The starting design is a 118-residue nanobody that sits against a largely helical face of its target, a DUF2200 domain-containing protein, using CDR3, CDR2 and part of its framework. All structures and binding effects described here are computed rather than measured.

Target sequence: MNTTPKHDEQMAKLTFASVYPHYVTKIEKKGRTKDELHQVIEWLTGFDENKLQELINDKVTFKTFFEKATLNSNAHLIKGVICGYRIEDIQTPLTQQVRYLDKVVDELAKGKKMEKILRSE

Starting nanobody: EVQLVESGGGVVQPGRSLRLSCAASGFTFSSYNMHWVRQAPGKGLEWIGNIETDGDTYYNPSLKSLVTISRDDSTNTLYLQMNSLRAEDTAIYYCARGPGDLISFDYWGKGTLVTVSS

This is the structural model for those sequences.
């Protein structure tokens, strides 16, 4: 475990809708598009556009967001270090899922090719 | 050990301003993006905004006209200036440390209560 239960509980209560505009701003500042952002989120979560918009409008927490998701079967290929810890070693499932999302959005903002972000195999 | 301690909360009248502080210790403050998040009674946590290591700020659009985030790396202190406060701004306000470019917070403060009431 690389975080405390208190920190994990607070992350679970954070609303996706409050964070979503920040994701949009970060990737657009780097020349990527909102459509590409949605493609990445939809790949990770299994949502379609209508479902994603519904969850934003309903101001769901990250807990509810990932409870409704069908996580991509290749999400486990998302690796790397955040907060001095490897994503693949995070034991709290929701915290790991949020870190998967944060990682792939960061990769989009850093100019990684979509085919590399959307892990296959 | 990493510590984040918020202060400056209290009861204020609608229309007034309030400045919150977050004292950081146990890490190299200047190397981390810092965030403010709040929780109104009965609601989820709402991201307010951040300030990055280079001083760039990003805000939740619904709050952008009401808040300003600043940092003082020489005193390891994060600030949230709130203006024209409304009853709906009543919440516990937390600071959080972000290790990367985005919202992967690893440490949160204990929070400070702001009550906006006549």
């Amino acid at each position: 475990m690389n975080t405390t239960p208190k920190h994990d509980e607070q992350m679970a209560k954070l609303t996706f809708a409050s964070v979503y505009p920040h994701y949009v701003t970060k990737i657009e500042k780097k020349g990527r598009t909102k459509d590409e952002l949605h493609q990445v989120i939809e790949w990770l979560t299994g949502f379609d556009e209508n479902k994603l918009q519904e969850l934003i409008n309903d101001k769901v927490t990250f807990k509810t967001f990932f409870e409704k998701a069908t996580l991509n079967s290749n999400a486990h290929l998302i690796k790397g270090v955040i907060c001095g810890y490897r994503i693949e070693d995070i034991q709290t499932p929701l915290t790991q899922q949020v870190r998967y999302l944060d990682k792939v959005v960061d990769e989009l903002a850093k100019g990684k090719k979509m085919e590399k972000i959307l892990r296959s195999e | 050990e990493v510590q984040l301690v918020e202060s400056g909360g209290g009861v204020v009248q609608p229309g007034r301003s309030l400045r919150l502080s977050c004292a950081a210790s146990g890490f190299t403050f200047s190397s981390y993006n810092m965030h403010w998040v709040r929780q109104a009674p009965g609601k989820g946590l709402e991201w307010i905004g951040n300030i990055e290591t280079d001083g760039d700020t990003y805000y939740n659009p619904s709050l952008k006209s009401l808040v300003t985030i600043s940092r003082d790396d020489s005193t390891n202190t994060l600030y949230l200036q709130m203006n024209s406060l409304r009853a709906e701004d009543t919440a516990i306000y937390y600071c959080a440390r972000g290790p990367g470019d985005l919202i992967s917070f690893d440490y949160w403060g204990k929070g400070t209560l702001v009550t906006v009431s006549s």

Numbering runs sequentially along each chain and follows no antibody scheme. In the binder's framework, Leu45 pairs its backbone with target Lys13 and Thr15, while Trp47 rests on target Ser18, Val19 and His22. In CDR2, Glu52 and Asp56 form salt bridges with target Lys26 and Lys29, and binder Tyr58 lies against the same helix. CDR3 residues 102 to 105 cover hydrophobic side chains and form hydrogen bonds with target Arg99 and Asp102. Each trial modifies the current lead, initially this design.

## Trial 1: positions 101 and 102

Glutamate in place of Asp101, with isoleucine in place of Leu102, raises predicted affinity, and both edits carry forward. Binder Asp101 sits near the like charge of target Asp106, whereas the longer glutamate lies against target Ile82 and Asp102. Ile102 adds contact with target His22 and Asp106 and exchanges packing on target Asp102 for a backbone hydrogen bond. Either eased repulsion or a better fit could account for the gain.

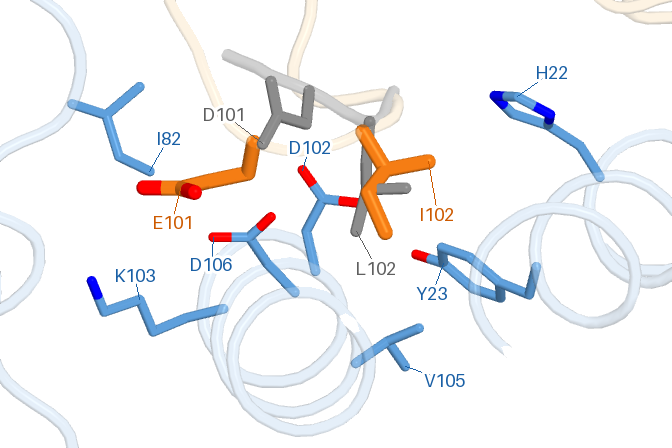
Glu101 and Ile102 (orange) replace the old side chains (gray) among target residues (blue) including His22, Ile82, Asp102 and Asp106. These views use one predicted model apiece and draw its polar contacts as dashes; a bond that most other predictions lack is treated as absent in the text.

## Trial 2: positions 104, 105 and 107

The variant with lysine in place of Ser104, tyrosine in place of Phe105 and phenylalanine in place of Tyr107 is predicted to bind far more weakly than the current lead. It has no reliable bound structure. In the lead, Ser104 hydrogen-bonds to target Asp102, Phe105 rests on target Met11 and Leu14, and Tyr107 meets target His7. A long lysine or an added hydroxyl may be hard to accommodate here.

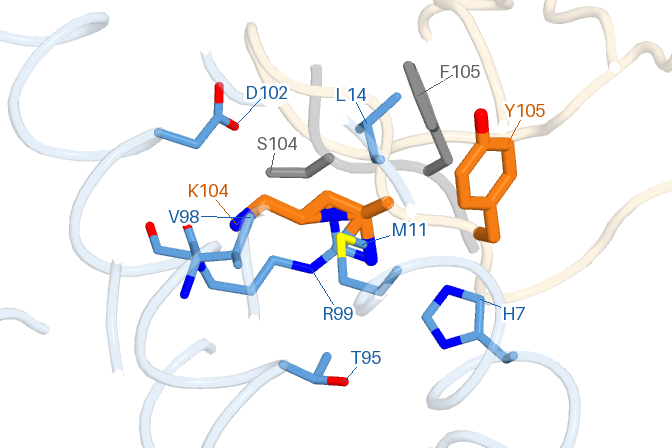
Lys104 and Tyr105 replace serine and phenylalanine, shown with target Met11, Leu14, Arg99 and Asp102.

## Trial 3: positions 105 and 106

With glycine in place of Phe105 and serine in place of Asp106, modelled association deteriorates sharply, and the binder cannot be placed with confidence. Binder Asp106 only grazes the target in the current lead, so removing the ring that covers target Met11 and Leu14 is the likelier cause.

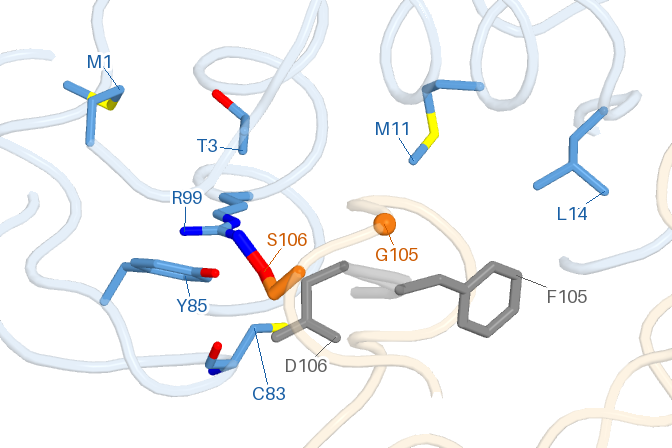
Gly105 and Ser106 replace phenylalanine and aspartate, shown with target Met11, Leu14, Tyr85 and Arg99.

## Trial 4: positions 58, 104 and 106

Asparagine in place of Tyr58, isoleucine in place of Ser104 and glutamate in place of Asp106 together lower predicted affinity greatly. No dependable pose emerges. Asparagine probably cannot span target His22, Thr25, Lys26 and Lys29 as tyrosine does, and isoleucine has no hydroxyl to offer target Asp102.

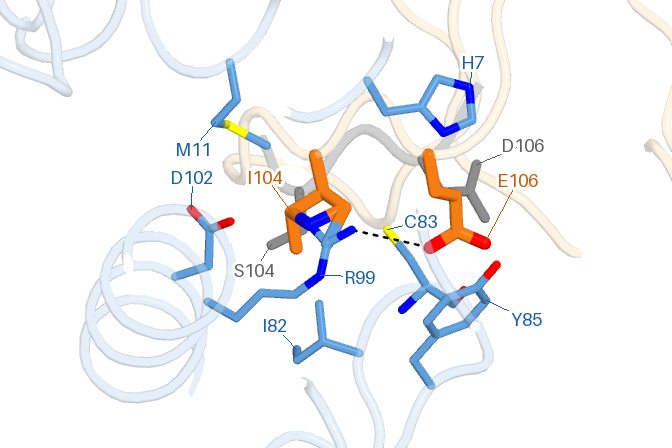
Ile104 and Glu106 replace serine and aspartate, shown with target Tyr85, Arg99 and Asp102.

## Trial 5: positions 50, 99 and 101

Built with valine in place of Asn50, leucine in place of Pro99 and phenylalanine in place of Glu101, this variant is the stronger predicted binder and becomes the current lead. Leu99 trades proline's contact with target Cys83 for Ile82 and Tyr85. Phe101 retains target Ile82 and Asp102 and adds Ile87 and Lys103. Fuller coverage of the hydrophobic loop around Ile82 may outweigh the lost contact between binder Ile103 and target Phe62. Position 50 only brushes target His22, before and after.

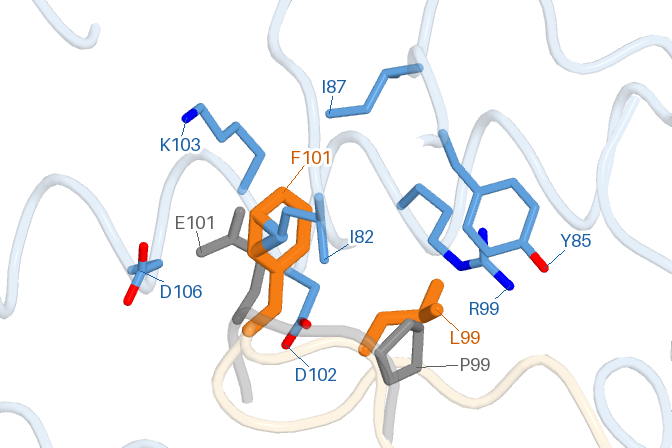
Leu99 and Phe101 replace proline and glutamate, shown with target Ile82, Tyr85, Ile87 and Lys103.

## Trial 6: positions 99 and 102

With isoleucine in place of Leu99 and leucine in place of Ile102, computed association weakens. Ile99 adds target Cys83 and Arg99, but Leu102 gives up target Lys26, Val105 and Asp106. Binder Phe101 also leaves target Ile82 and Ile87 for Lys26 and Val105, which suggests that even exchanges between isomers can rearrange CDR3.

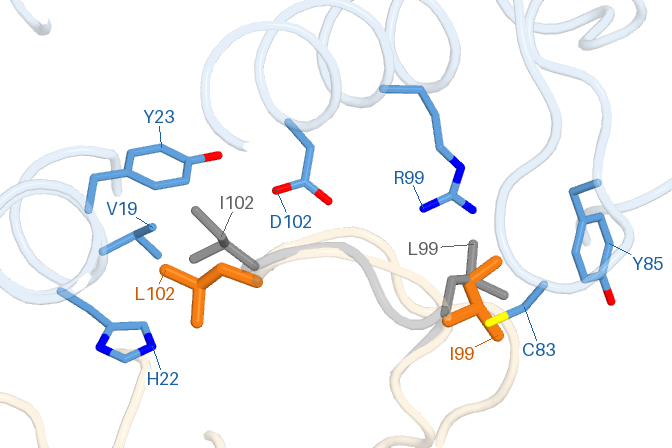
Ile99 and Leu102 replace leucine and isoleucine, shown with target His22, Tyr23, Cys83 and Tyr85.

## Trial 7: positions 58 and 100

Glutamine in place of Tyr58, with phenylalanine in place of Gly100, sharply reduces expected affinity and leaves the pose uncertain. The edits remove a ring that lies along the target helix and hydrogen-bonds to its Lys29. They also add bulk where glycine skims target Ile82, and either change could be responsible.

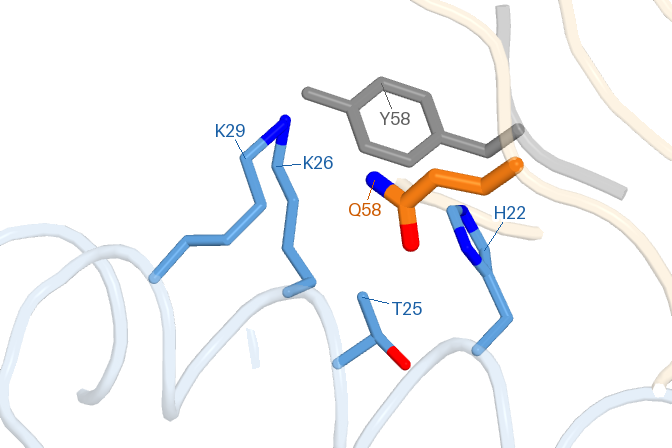
Gln58 replaces tyrosine, shown with target His22, Thr25, Lys26 and Lys29.

## Trial 8: positions 32 and 105

The variant carrying valine in place of Tyr32 and glutamate in place of Phe105 is a far weaker binder in the model, with no trustworthy placement. In the current lead, Tyr32 of CDR1 contacts target Cys83 and Phe105 covers target Met11. A carboxylate would probably suit that nonpolar surface poorly.

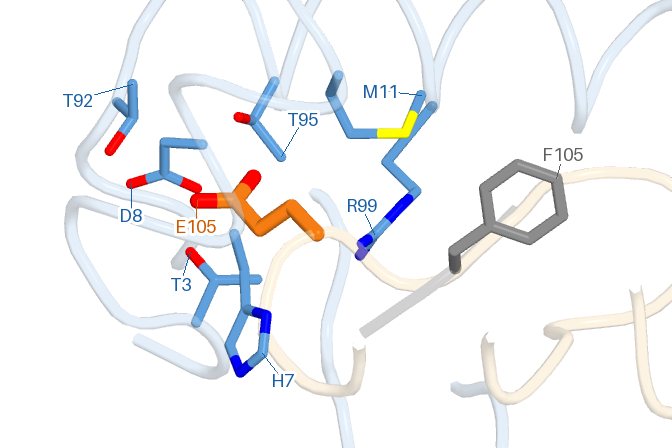
Glu105 replaces phenylalanine, with the variant laid onto the earlier pose beside target His7, Asp8, Met11 and Arg99.

## Trial 9: positions 99 and 101

With glycine in place of Leu99 and glutamate in place of Phe101, predicted association improves, giving a new current lead. Gly99 loses leucine's packing and scarcely reaches target Cys83. Glu101 keeps target Ile82 but lies against the like-charged target Asp106. Binder Ile103 regains target Phe62, and binder Asp106 shifts from target Tyr85 to Cys83, while binder Tyr32 and Tyr58 lose target Cys83 and Lys26, respectively. These mixed changes do not explain the improvement.

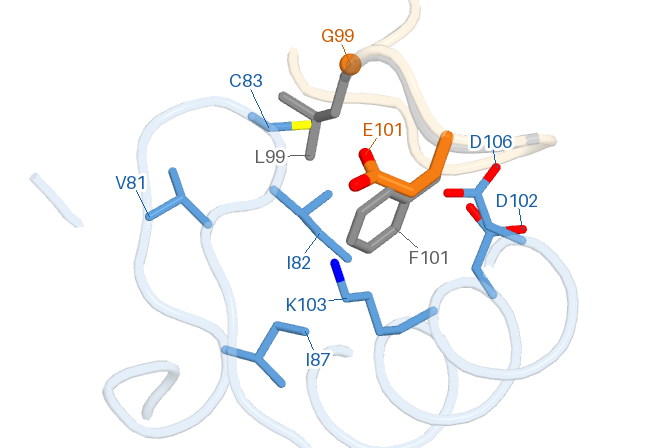
Gly99 and Glu101 replace leucine and phenylalanine, shown with target Ile82, Cys83, Ile87 and Asp106.

## Trial 10: positions 99 and 102

Alanine in place of Gly99, with leucine in place of Ile102, greatly lowers computed affinity. Ala99 makes only glancing contacts, and Leu102 loses target His22. Despite small gains elsewhere, binder Glu101 leaves target Ile82, and target Asp102 loses its packing with binder Ile103 and its backbone hydrogen bond with binder Ser104. The centre of CDR3 appears less well seated.

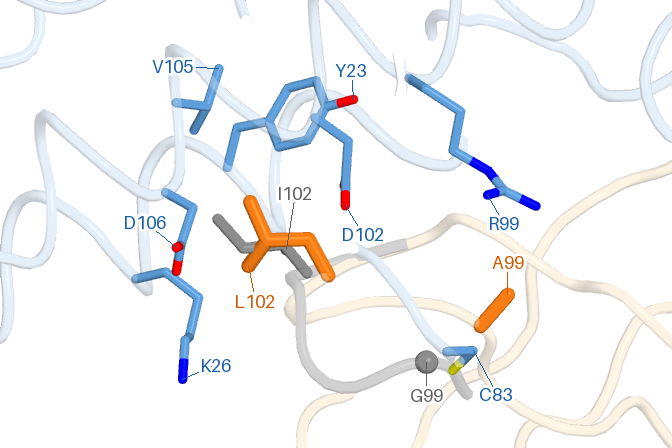
Ala99 and Leu102 replace glycine and isoleucine, shown with target Tyr23, Lys26, Cys83 and Asp102.

## Trial 11: positions 100 and 104

Given alanine in place of Gly100 and isoleucine in place of Ser104, the nanobody is predicted to bind far more weakly. Ala100 gains a backbone hydrogen bond to target Lys26. Ile104 presses against target Val98, Arg99 and Asp102 but forfeits serine's hydrogen bonds to Asp102. Binder Phe105 loses its bond to target Arg99, and binder residues 101 and 102 lose target Asp106. The added packing seems a poor substitute for the polar network.

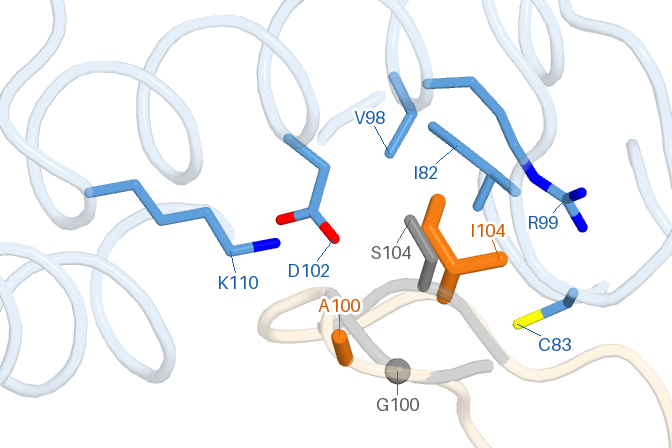
Ala100 and Ile104 replace glycine and serine, shown with target Val98, Arg99 and Asp102.

## Trial 12: positions 50 and 106

With isoleucine in place of both Val50 and Asp106, modelled association falls steeply, and no convincing complex forms. In the current lead, Val50 lightly touches target His22 and binder Asp106 rests on target Cys83. Such modest contacts leave the size of the loss unexplained.

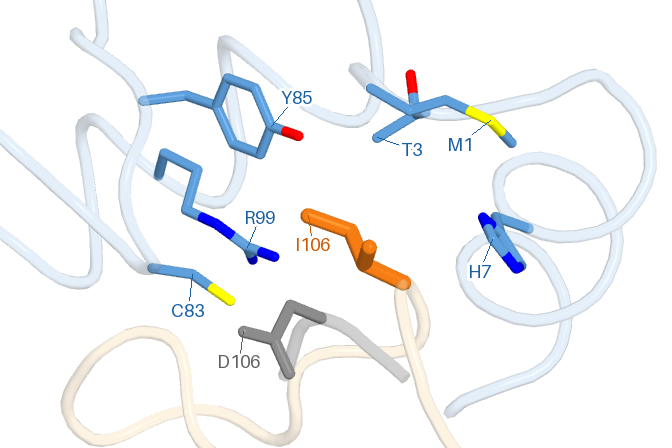
Ile106 replaces aspartate, shown with target His7, Cys83, Tyr85 and Arg99.

## Trial 13: positions 52 and 100

Aspartate in place of Glu52, with leucine in place of Gly100, causes a large drop in predicted affinity. Asp52 keeps the charge but loses the salt bridge to target Lys26, presumably because it is too short. Leu100, like glycine, finds no lasting partner, though it may alter the loop, since binder Ile102 loses target Asp106.

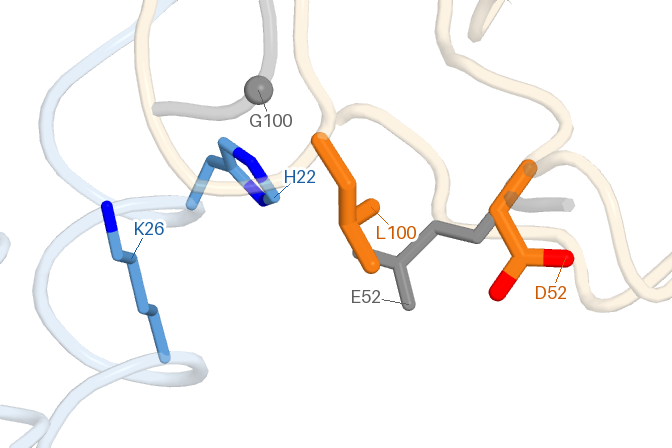
Asp52 and Leu100 replace glutamate and glycine, shown with target His22 and Lys26.

## Trial 14: positions 101 and 103

The variant with phenylalanine in place of Glu101 and arginine in place of Ile103 is expected to be a far weaker binder, and its pose is unresolved. In the current lead, Ile103 nestles among target Val19, Tyr23 and Phe62. Since an earlier lead tolerates Phe101, the likelier problem is a charge directed into this hydrophobic pocket.

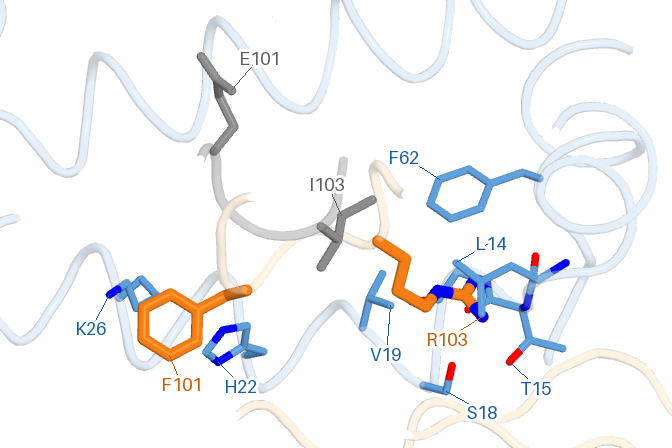
Phe101 and Arg103 replace glutamate and isoleucine, with the variant laid onto the earlier pose beside target Val19, His22 and Phe62.

## Trial 15: positions 101 and 103

With isoleucine in place of Glu101 and methionine in place of Ile103, computed association deteriorates severely. Ile101 gives up target Ile82 and Asp106 and merely grazes Asp102. Met103 keeps target Val19 and reaches His22 but loses Tyr23, Phe62 and Asp102. Binder Trp47, Ile102 and Trp108 also shed contacts. Hydrophobicity alone may not suffice at position 103.

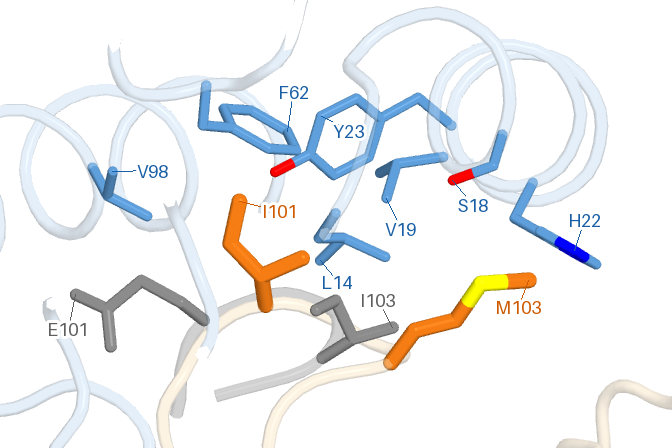
Ile101 and Met103 replace glutamate and isoleucine, with the old binder laid onto the new pose beside target Val19, Tyr23 and Phe62.

## Trial 16: positions 58, 102 and 104

Methionine in place of Tyr58, valine in place of Ile102 and glycine in place of Ser104 reduce modelled affinity greatly. Met58 keeps target His22 and Thr25 but loses Lys29. Val102 and Gly104 retain only faint contacts, and neither hydrogen-bonds to target Asp102. Each replacement is smaller, so the interface is probably underfilled.

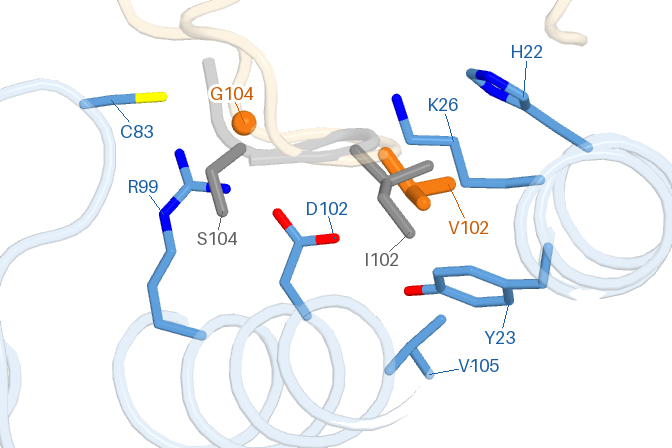
Val102 and Gly104 replace isoleucine and serine, shown with target His22, Tyr23, Arg99 and Asp102.

## Trial 17: positions 99 and 101

Built from the current lead with leucine in place of Gly99 and arginine in place of Glu101, this variant is the stronger predicted binder, and both edits are kept. Leu99 covers target Ile82, Cys83 and Tyr85, where glycine offers little. Arg101 retains target Ile82 and Asp106 and adds Asp102 and Lys103. Its positive charge may suit the aspartates despite the nearby lysine, although no salt bridge appears. Binder Asp106 moves from target Cys83 to hydrogen-bond with Tyr85, and binder Tyr58 regains target Lys26.

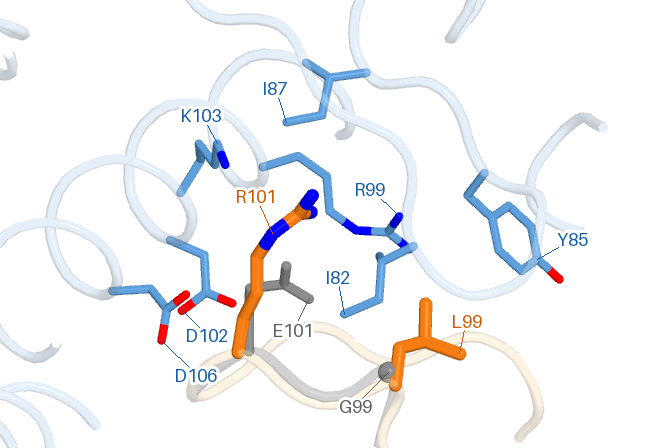
Leu99 and Arg101 replace glycine and glutamate, shown with target Ile82, Tyr85, Asp102, Lys103 and Asp106.

## What the predictions favor

The trial 17 variant ranks highest overall and is predicted, with a confident interface, to bind far better than the starting design. It differs from the start at Val50, Leu99, Arg101 and Ile102.

Final nanobody: EVQLVESGGGVVQPGRSLRLSCAASGFTFSSYNMHWVRQAPGKGLEWIGVIETDGDTYYNPSLKSLVTISRDDSTNTLYLQMNSLRAEDTAIYYCARGLGRIISFDYWGKGTLVTVSS

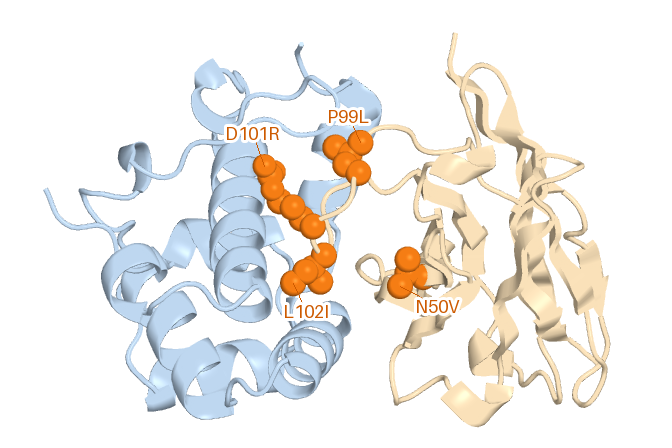
The final complex, with the target pale blue, the binder pale orange and the side chains that differ from the start as orange spheres.

Because every trial combines edits, preferences at single positions remain inferences. The predictions favor a CDR3 core with isoleucine at 102 against target His22, Tyr23 and Val105, isoleucine at 103 against target Val19 and Tyr23, a small hydrogen-bonding serine at 104 for target Asp102, and phenylalanine at 105 over target Met11. Around this core, every lead keeps the binder's framework contacts from Leu45, Trp47 and Trp108, the broad ring of Tyr58, and a glutamate at 52 long enough to reach target Lys26.

Binder positions 99 and 101 allow more variety and are best considered together. Leucine with arginine ranks highest, spanning the target's hydrophobic loop and neighbouring aspartates, yet glycine with glutamate outranks leucine with phenylalanine, so more packing is not always preferred. The predictions disfavor variants that put leucine back at 102, enlarge Gly100, replace Tyr58, Ser104 or the binder's Asp106, shrink the core side chains, or bring charge to the hydrophobic positions 103 and 105.